Student: The target is alpha-ketoglutarate-dependent dioxygenase alkB homolog 7, mitochondrial.

Target sequence: MAGGGQVVLRTLSQQGWVRGSGAAVLSRLQDAAVVRPGFLSAAEEETLSRELEPELRRRRYEYDHWDAAIHGFRETEKSRWSEASRAILRRVQAAAFGPGQTLLSSVHVLDLEPQGYIKPHVDSIKFCGSTIAGLSLLSPSVMRLVHTQEPGEWLELLLEPGSLYILRGSARYDFSHEILRDEESFFGERRIPRGRRISVICRSLPEGMGPGEPGQLPPACAPGPL

Starting minibinder: SRRVRRQLARIRALYRELVRREFPGLPEAALNRSAAGAMRAARELFRTKIGGRRLTTDSFYKIVERLYEKEYDFLVREARRAAQ

This is the structural model for those sequences.
């Protein structure tokens, strides 16, 4: 199952990787929300972890994100990768992104300490496109999606270390997503203890935007008076 | 600090580009007035919440969208006036 083609959401539910509020949400999101457990081999996990650890280790964990969305975290952005890590990221690109999509040049790396969590949110609509794809490392976690207008419509994704998750279209735009804090970390009735978790997150650009679009430029390079 | 100035410059650039994309016929004067208002809010956010911390690209996008949302009614009004 790991490393093969996409498995439909209903089958992932039967296999214990996804839970939903009912058949309706599973049908609504069947092509929009994806979990691929075992996407990374153990060697690939080690490659990414070893490369990221020096950058993350230099940072302190923070508890008050400026918009209050993330607690117990440290983060970086990375656009330059070793060849071994680039090979892994090419696998993510092939699995999650279509030929008409352009990816953000910087990959977001987020490190949650064991008691860290991410509150429900929707990623930028104006600057990020229809697809988010992330690699989950080190610890299992539960990602919960809740429809922003219909709170009874929800999905839980069980993210074991080495998993790839993909949120597309409606799953990306119409549902918030969060990473449950340790005290709430259950997949159904099953306790999923949190440890330190690293995620490696790739995002598409909005449709029609190319690699040279202004949203790609770092602010430090942009001219202008303040 | 130098980092704060660079990050505010990036926010201003992203904000202006977003407004130009969403309101392509907006007069430059209206864009400049809106950007000035947005940047007053951005500087306050830095003073109260961000300080000298390094922001990720995701944070820049979220900040710019928040500024844009606050300015949206002004931008619509100015775009309508320019079309008359």
């Amino acid at each position: 199952m790991a490393g093969g083609g996409q498995v439909v959401l209903r089958t992932l539910s039967q296999q214990g990787w996804v839970r939903g509020s009912g058949a309706a949400v599973l049908s609504r999101l069947q092509d929009a929300a994806v979990v691929r457990p075992g996407f990374l081999s153990a060697a690939e996990e080690e490659t990414l972890s070893r490369e990221l650890e020096p950058e993350l280790r230099r940072r302190r964990y923070e508890y008050d994100h400026w918009d209050a969305a993330i607690h117990g975290f440290r983060e970086t952005e990375k656009s330059r990768w070793s060849e071994a890590s680039r090979a892994i990221l090419r696998r993510v690109q092939a699995a999650a992104f279509g030929p008409g999509q352009t990816l953000l040049s910087s990959v977001h790396v987020l490190d949650l300490e064991p008691q860290g969590y991410i509150k429900p949110h929707v990623d930028s609509i104006k600057f990020c496109g229809s697809t988010i794809a992330g690699l989950s490392l080190l610890s299992p976690s539960v990602m919960r999606l809740v429809h922003t207008q219909e709170p009874g419509e929800w999905l839980e994704l069980l993210l074991e270390p080495g998993s790839l998750y993909i949120l597309r279209g409606s799953a990306r735009y119409d549902f918030s997503h969060e990473i449950l804090r340790d005290e709430e970390s259950f997949f159904g009735e099953r306790r999923i203890p949190r440890g330190r978790r690293i995620s490696v997150i790739c995002r598409s650009l909005p449709e029609g935007m190319g690699p040279g679009e202004p949203g790609q430029l770092p602010p430090a390079c942009a001219p202008g008076p303040l | 600090s130098r980092r704060v100035r660079r990050q505010l410059a990036r926010i201003r650039a992203l904000y202006r580009e977003l407004v130009r994309r969403e309101f392509p016929g907006l007069p430059e004067a209206a864009l400049n007035r809106s950007a000035a208002g947005a940047m007053r809010a951005a500087r306050e956010l830095f003073r109260t919440k961000i300080g000298g911390r390094r922001l990720t690209t995701d944070s820049f996008y979220k900040i710019v969208e928040r500024l844009y949302e606050k300015e949206y009614d002004f931008l619509v009004r100015e775009a309508r006036r320019a079309a008359q």

Tutor: Every structure and outcome here is a computed prediction, with no laboratory measurement behind it.

Student: For the first round, tell me what Arg6Ile does to the interaction with the target.

Tutor: Nothing notable; the interaction is predicted to hold. Position 6 lies in the binder's first helix, where neither arginine nor isoleucine keeps a steady contact with the target. The starting design remains the running best.

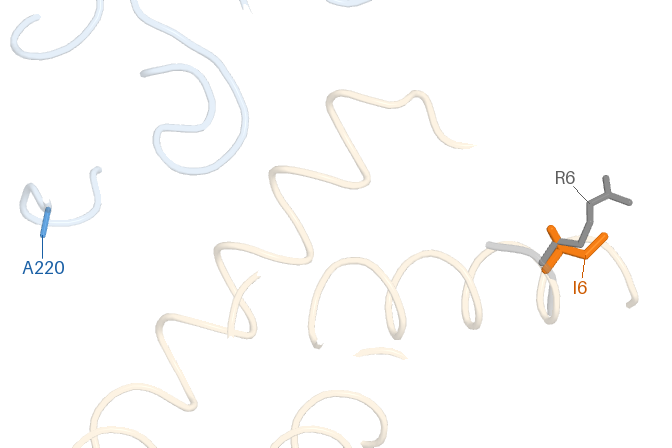
Arg6Ile with target Ala220, showing the old side chain in gray, the new one in orange and the target in blue. Throughout, dashed lines are the polar contacts of just the one model drawn; only those that persist from model to model count as bonds in the text.

Student: I'm worried Ile63Arg + Glu65Phe might wreck binding. Should I be?

Tutor: Yes, binding is predicted to worsen greatly. In the binder's third helix, Ile63 rests against target Trp66. Glu65 lies along target Ser124, Lys126 and Phe127, hydrogen bonding to Ser124 and the backbone of Ile125 and Lys126. The variant cannot be placed reliably, so its contacts are unknown. Arginine brings charge to a hydrophobic contact and phenylalanine cannot make those hydrogen bonds, so either could be responsible.

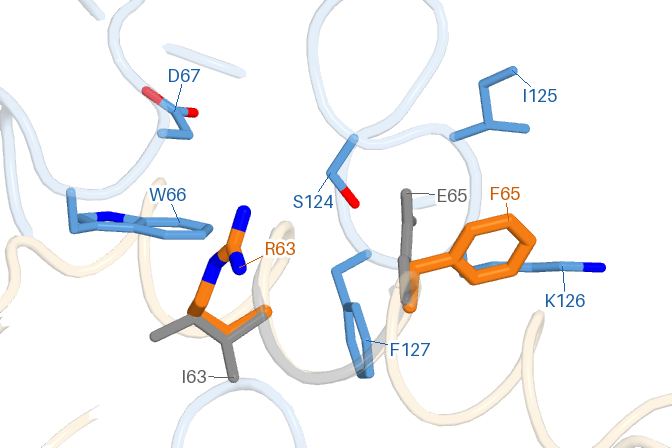
Ile63Arg + Glu65Phe laid onto the earlier pose, with target Trp66, Asp67 and Ser124 through Phe127.

Student: Can Glu22Asn be regarded as beneficial for engaging the target?

Tutor: No, it is predicted to be detrimental. Glu22, in the first helix, forms a salt bridge with target Lys126, while the shorter, neutral asparagine finds no lasting partner. The binder shifts, and its Arg21 loses a hydrogen bond to the Lys126 backbone. The charge pair probably helps hold this helix in place.

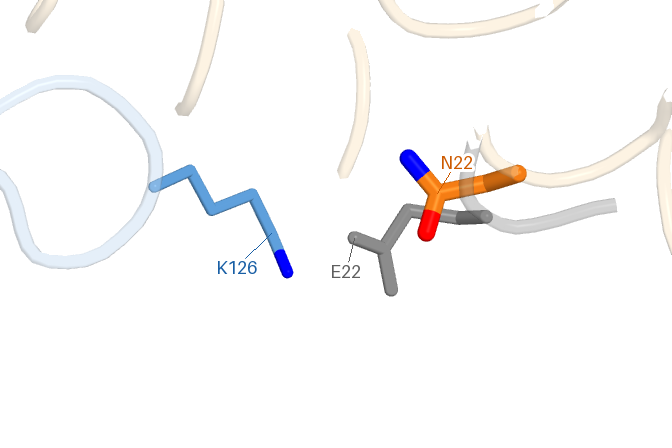
Glu22Asn with target Lys126.

Student: Leu8Phe + Leu18Met would impair recognition of the target. True?

Tutor: True, modelled recognition is impaired. Both lie in the first helix, where position 8 has no steady contact before or after. Leu18 sits against target Lys126 and Phe127, and so does methionine. The contacts don't explain the loss, and neither substitution is tested alone.

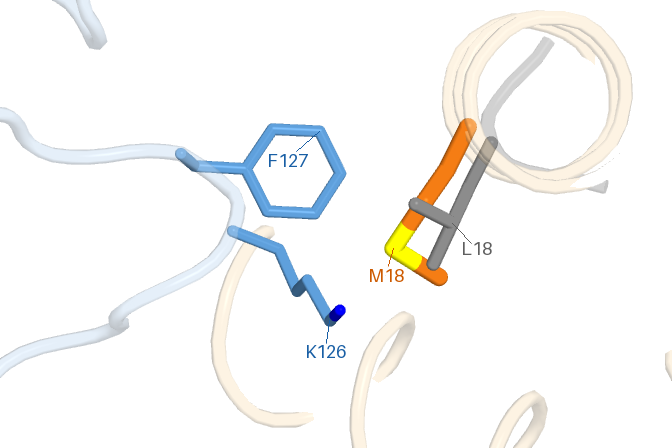
Leu18Met with target Lys126 and Phe127.

Student: Should Leu18Trp be considered a downgrade from the running best?

Tutor: Yes, a large predicted downgrade. Leucine fits against target Lys126 and Phe127, but with tryptophan no dependable arrangement of the complex emerges. The bulky indole ring may simply need more room than this site offers.

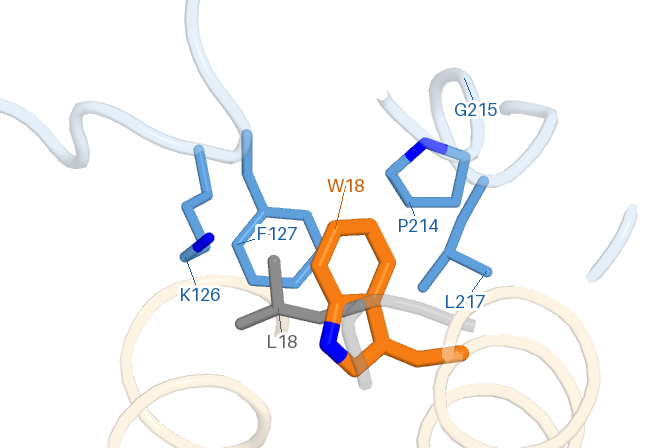
Leu18Trp with target Lys126, Phe127, Pro214, Gly215 and Leu217.

Student: Does Glu65Lys make this a weaker binder?

Tutor: Yes, it is expected to be far weaker, and where it would sit is uncertain. Glutamate can accept hydrogen bonds from target Ser124 and the backbone of Ile125 and Lys126. Lysine's charged amine can only donate them, and it would bring positive charge near Lys126, so it likely mismatches this loop.

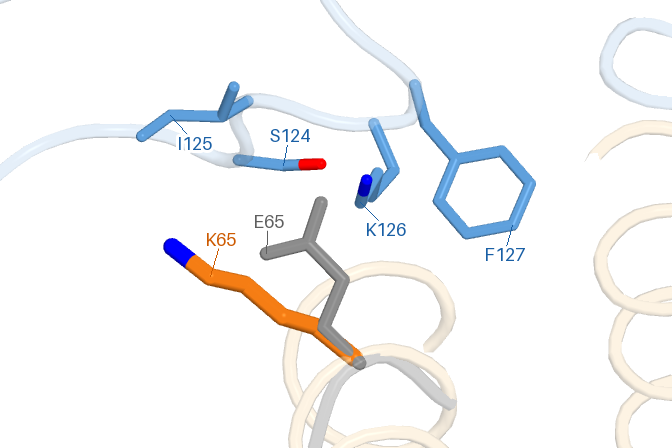
Glu65Lys laid onto the earlier pose, with target Ser124, Ile125, Lys126 and Phe127.

Student: What does Ala9Leu + Leu18Gln do to the interaction?

Tutor: It loosens the predicted interaction. Position 9, in the first helix, has no consistent target partner either way. Gln18 still touches target Lys126 and Phe127, but the binder moves and its Arg21 loses the hydrogen bond to the Lys126 backbone. A polar amide may suit that patch less well than leucine, though Ala9Leu could contribute.

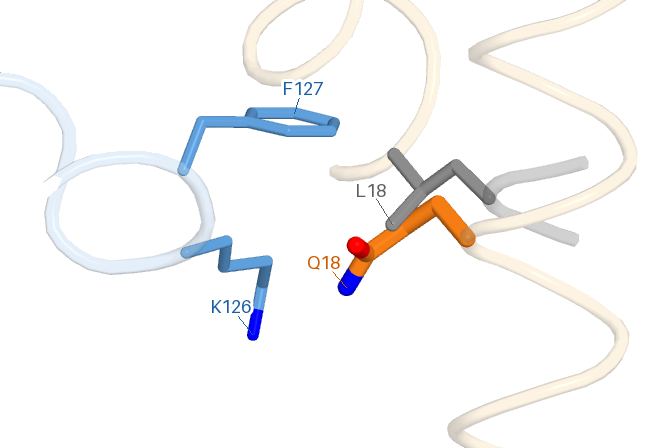
Leu18Gln with target Lys126 and Phe127.

Student: Should I worry that Arg53Lys + Tyr61Ile might spoil binding?

Tutor: Yes, binding is predicted to worsen. In the binder's loop, Lys53 preserves arginine's salt bridge with target Glu62. In the third helix, Tyr61 spans target Leu104, Phe127 and Cys128, whereas isoleucine reaches only Phe127.

The pose also changes. Binder Ser59 loses its hydrogen bond to target Trp66, and Glu65 its bond to the target's Ile125 backbone. Binder Asp58 meets target His108 and trades one acidic neighbour, Asp123, for another, Glu75, while binder Lys62 gains a salt bridge with target Asp67. Losing the broad aromatic ring is a plausible cause, but this pair cannot establish it.

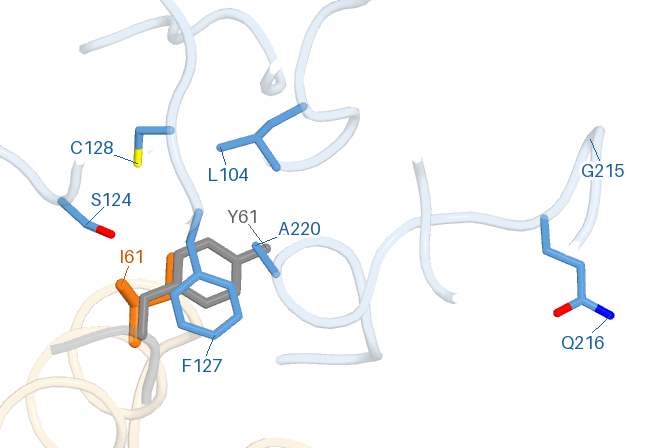
Tyr61Ile with target residues including Leu104, Phe127 and Cys128.

Student: Can Glu17Val + Lys62Asn be counted as beneficial?

Tutor: No, it is computed to be inconsequential. In the first helix, Glu17 touches target Pro214, a contact that valine gives up. In the third, asparagine leans on target Trp66 as lysine does. The binder shifts without apparent cost, suggesting that neither original side chain is essential.

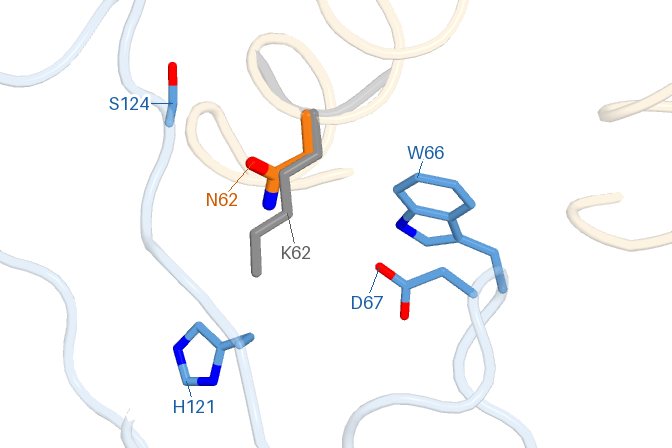
Lys62Asn with target Trp66, Asp67, His121 and Ser124.

Student: Arg10Trp would impair recognition. Is that true?

Tutor: Not true; predicted recognition stays steady. Arg10, in the first helix, has no stable target contact. In a shifted pose, tryptophan lies against target Cys221 and Ala222 and hydrogen bonds to the Cys221 backbone. These sit near the end of the target chain, which may be too mobile to offer much grip.

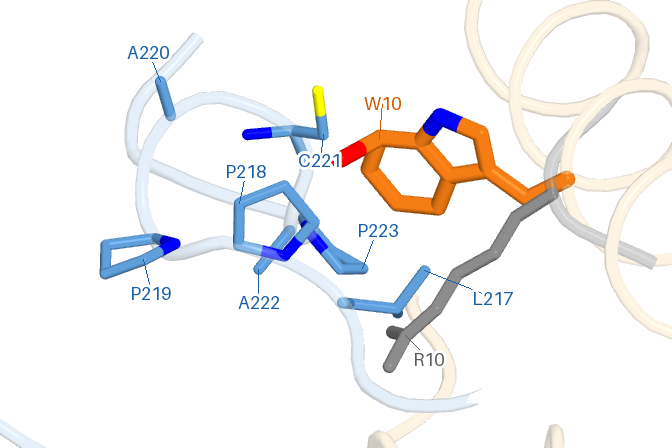
Arg10Trp with target Leu217 through Pro223.

Student: I would like to know whether Glu65Gln is a downgrade from the running best.

Tutor: Yes, the prediction is a downgrade. Glutamine keeps the hydrogen bonds to target Ser124 and the backbone of Ile125 and Lys126, but no longer touches Phe127. Its shape resembles glutamate's, so charge probably matters too: a carboxylate is a stronger acceptor and complements Lys126. That fits the larger loss with lysine here.

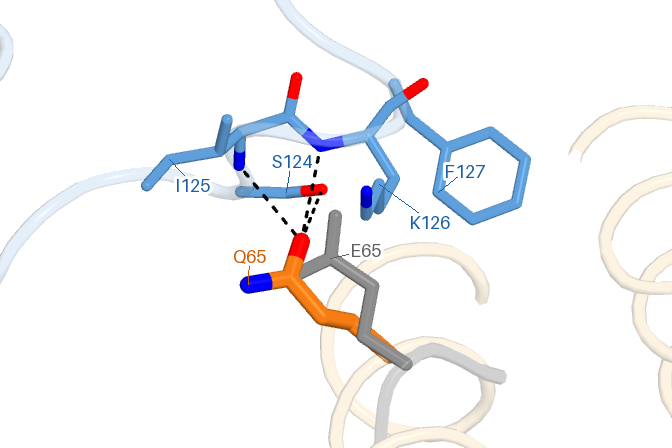
Glu65Gln with target Ser124, Ile125, Lys126 and Phe127.

Student: Does Arg6Phe weaken the binder's hold on the target?

Tutor: No, modelled binding is essentially unchanged. Like arginine and isoleucine, phenylalanine makes no persistent target contact from this position, which likely explains the tolerance.

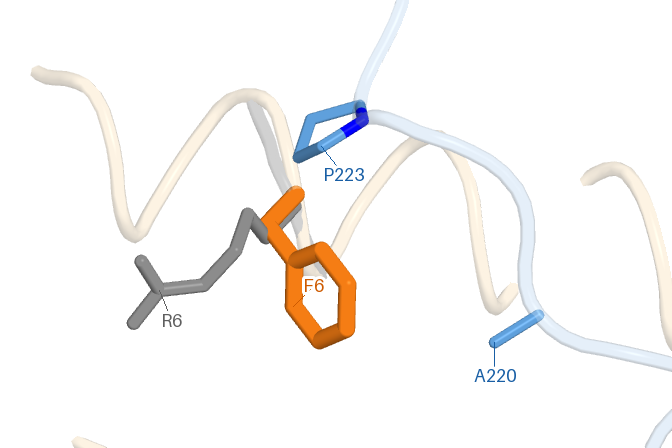
Arg6Phe with target Ala220 and Pro223.

Student: Tell me what Arg12Met + Lys49Met does to the interaction.

Tutor: It is predicted to loosen it, so the starting design is still the running best. Position 12, in the first helix, has no steady target contact in either form. In the second helix, both Lys49 and Met49 rest on target Trp66. The binder shifts, its Thr56 leaving target Glu77 and its Lys62 pairing with target Asp67. Removing positive charge may be unfavorable against this acidic site, but the contacts give no clear cause.

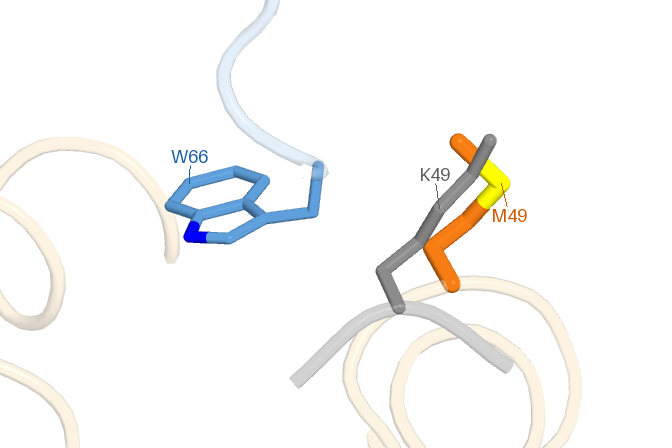
Lys49Met with target Trp66.

Student: I'm concerned Ser59Asp + Lys62Asn might wreck binding. Should I be?

Tutor: No, it is predicted to enhance binding, and this pair is carried forward as the running best. In the third helix, Ser59 touches and hydrogen bonds to target Trp66. Aspartate keeps both interactions and adds a hydrogen bond to target His65, despite lying near the target's negative Glu75. Asn62 stays against Trp66, and binder Asp58 is no longer close to target Asp123.

The bond to His65 is an appealing explanation, since the earlier pair containing Lys62Asn brings no gain. Still, neither substitution appears alone, so the credit belongs to the pair.

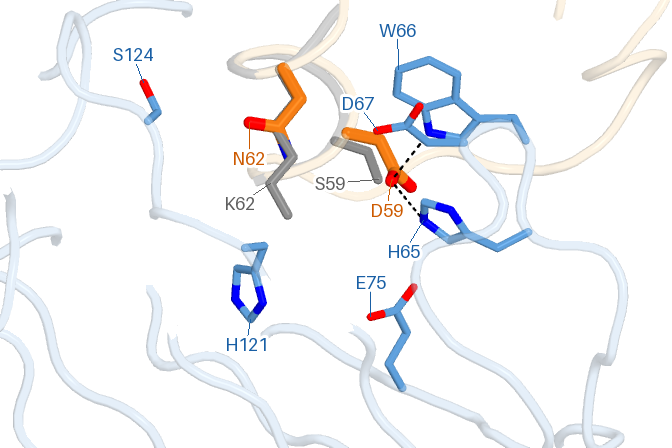
Ser59Asp + Lys62Asn with target residues including His65, Trp66, Asp67 and Glu75.

Student: Can Asp58Met be regarded as beneficial for engaging the target?

Tutor: Yes, it is predicted to be beneficial, and it joins the running best. In the design it builds on, Asp58 of the third helix hydrogen bonds to target His108 and forms a salt bridge with Arg203. Methionine gives those up and nestles against target Asp123, Cys128 and Arg203. A flexible, neutral side chain may fill this space better while avoiding the cost of stripping water from a carboxylate.

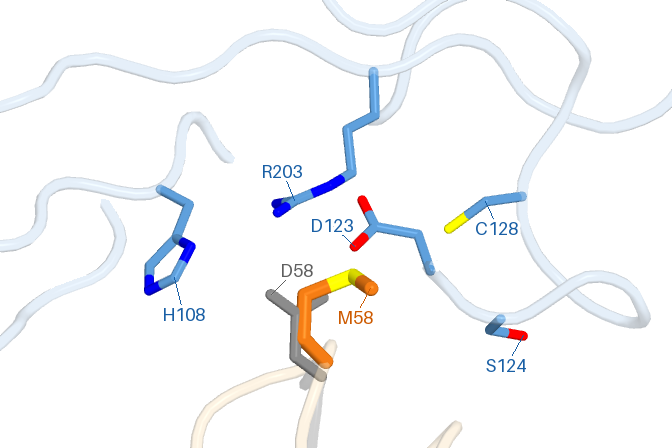
Asp58Met with target His108, Asp123, Ser124, Cys128 and Arg203.

Student: Which design is best overall?

Tutor: The one carrying Asp58Met + Ser59Asp + Lys62Asn. It is predicted to be far better than the start, with a confidently modelled interface.

Final sequence: SRRVRRQLARIRALYRELVRREFPGLPEAALNRSAAGAMRAARELFRTKIGGRRLTTMDFYNIVERLYEKEYDFLVREARRAAQ

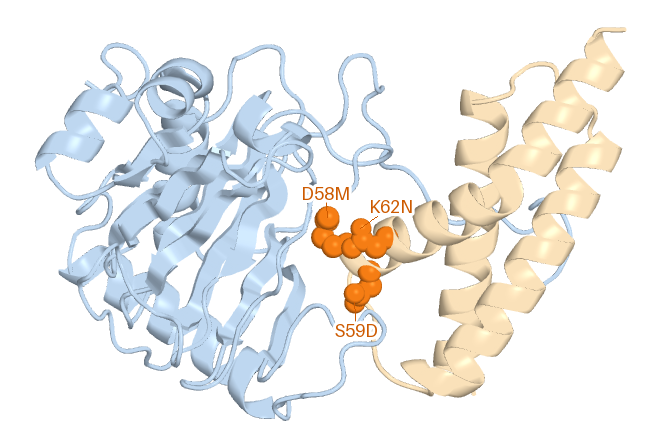
The whole final complex, with the target pale blue, the binder pale orange and the side chains of Asp58Met + Ser59Asp + Lys62Asn as orange spheres.

Student: So what does this target want from a binder?

Tutor: The predictions favor a close fit to the target loop from Ser124 to Cys128. The binder supplies a carboxylate at 65 for hydrogen bonding, an acid at 22 for target Lys126, and Arg21 for that lysine's backbone. Its Leu14, Leu18, Tyr61 and Val64 give target Phe127 hydrophobic surroundings.

Target Trp66 is the other hub, met by binder Leu45, Lys49, Ile50, Ile63 and Arg66. Nearby, binder Arg53 pairs with target Glu62, and binder Thr57 hydrogen bonds to target Glu77. The predicted gains lie in the third helix: nonpolar methionine at 58, and hydrogen-bonding aspartate at 59 together with asparagine at 62.

The predictions disfavor removing or reversing the charge at 65, losing the acid at 22 and putting tryptophan at 18. Less certainly, because the substitutions come in pairs, they favor leucine over methionine or glutamine at 18, tyrosine at 61 and lysine at 49. The hydrophobic residues tried at 6 and 10 bring no predicted benefit, even where they add contacts.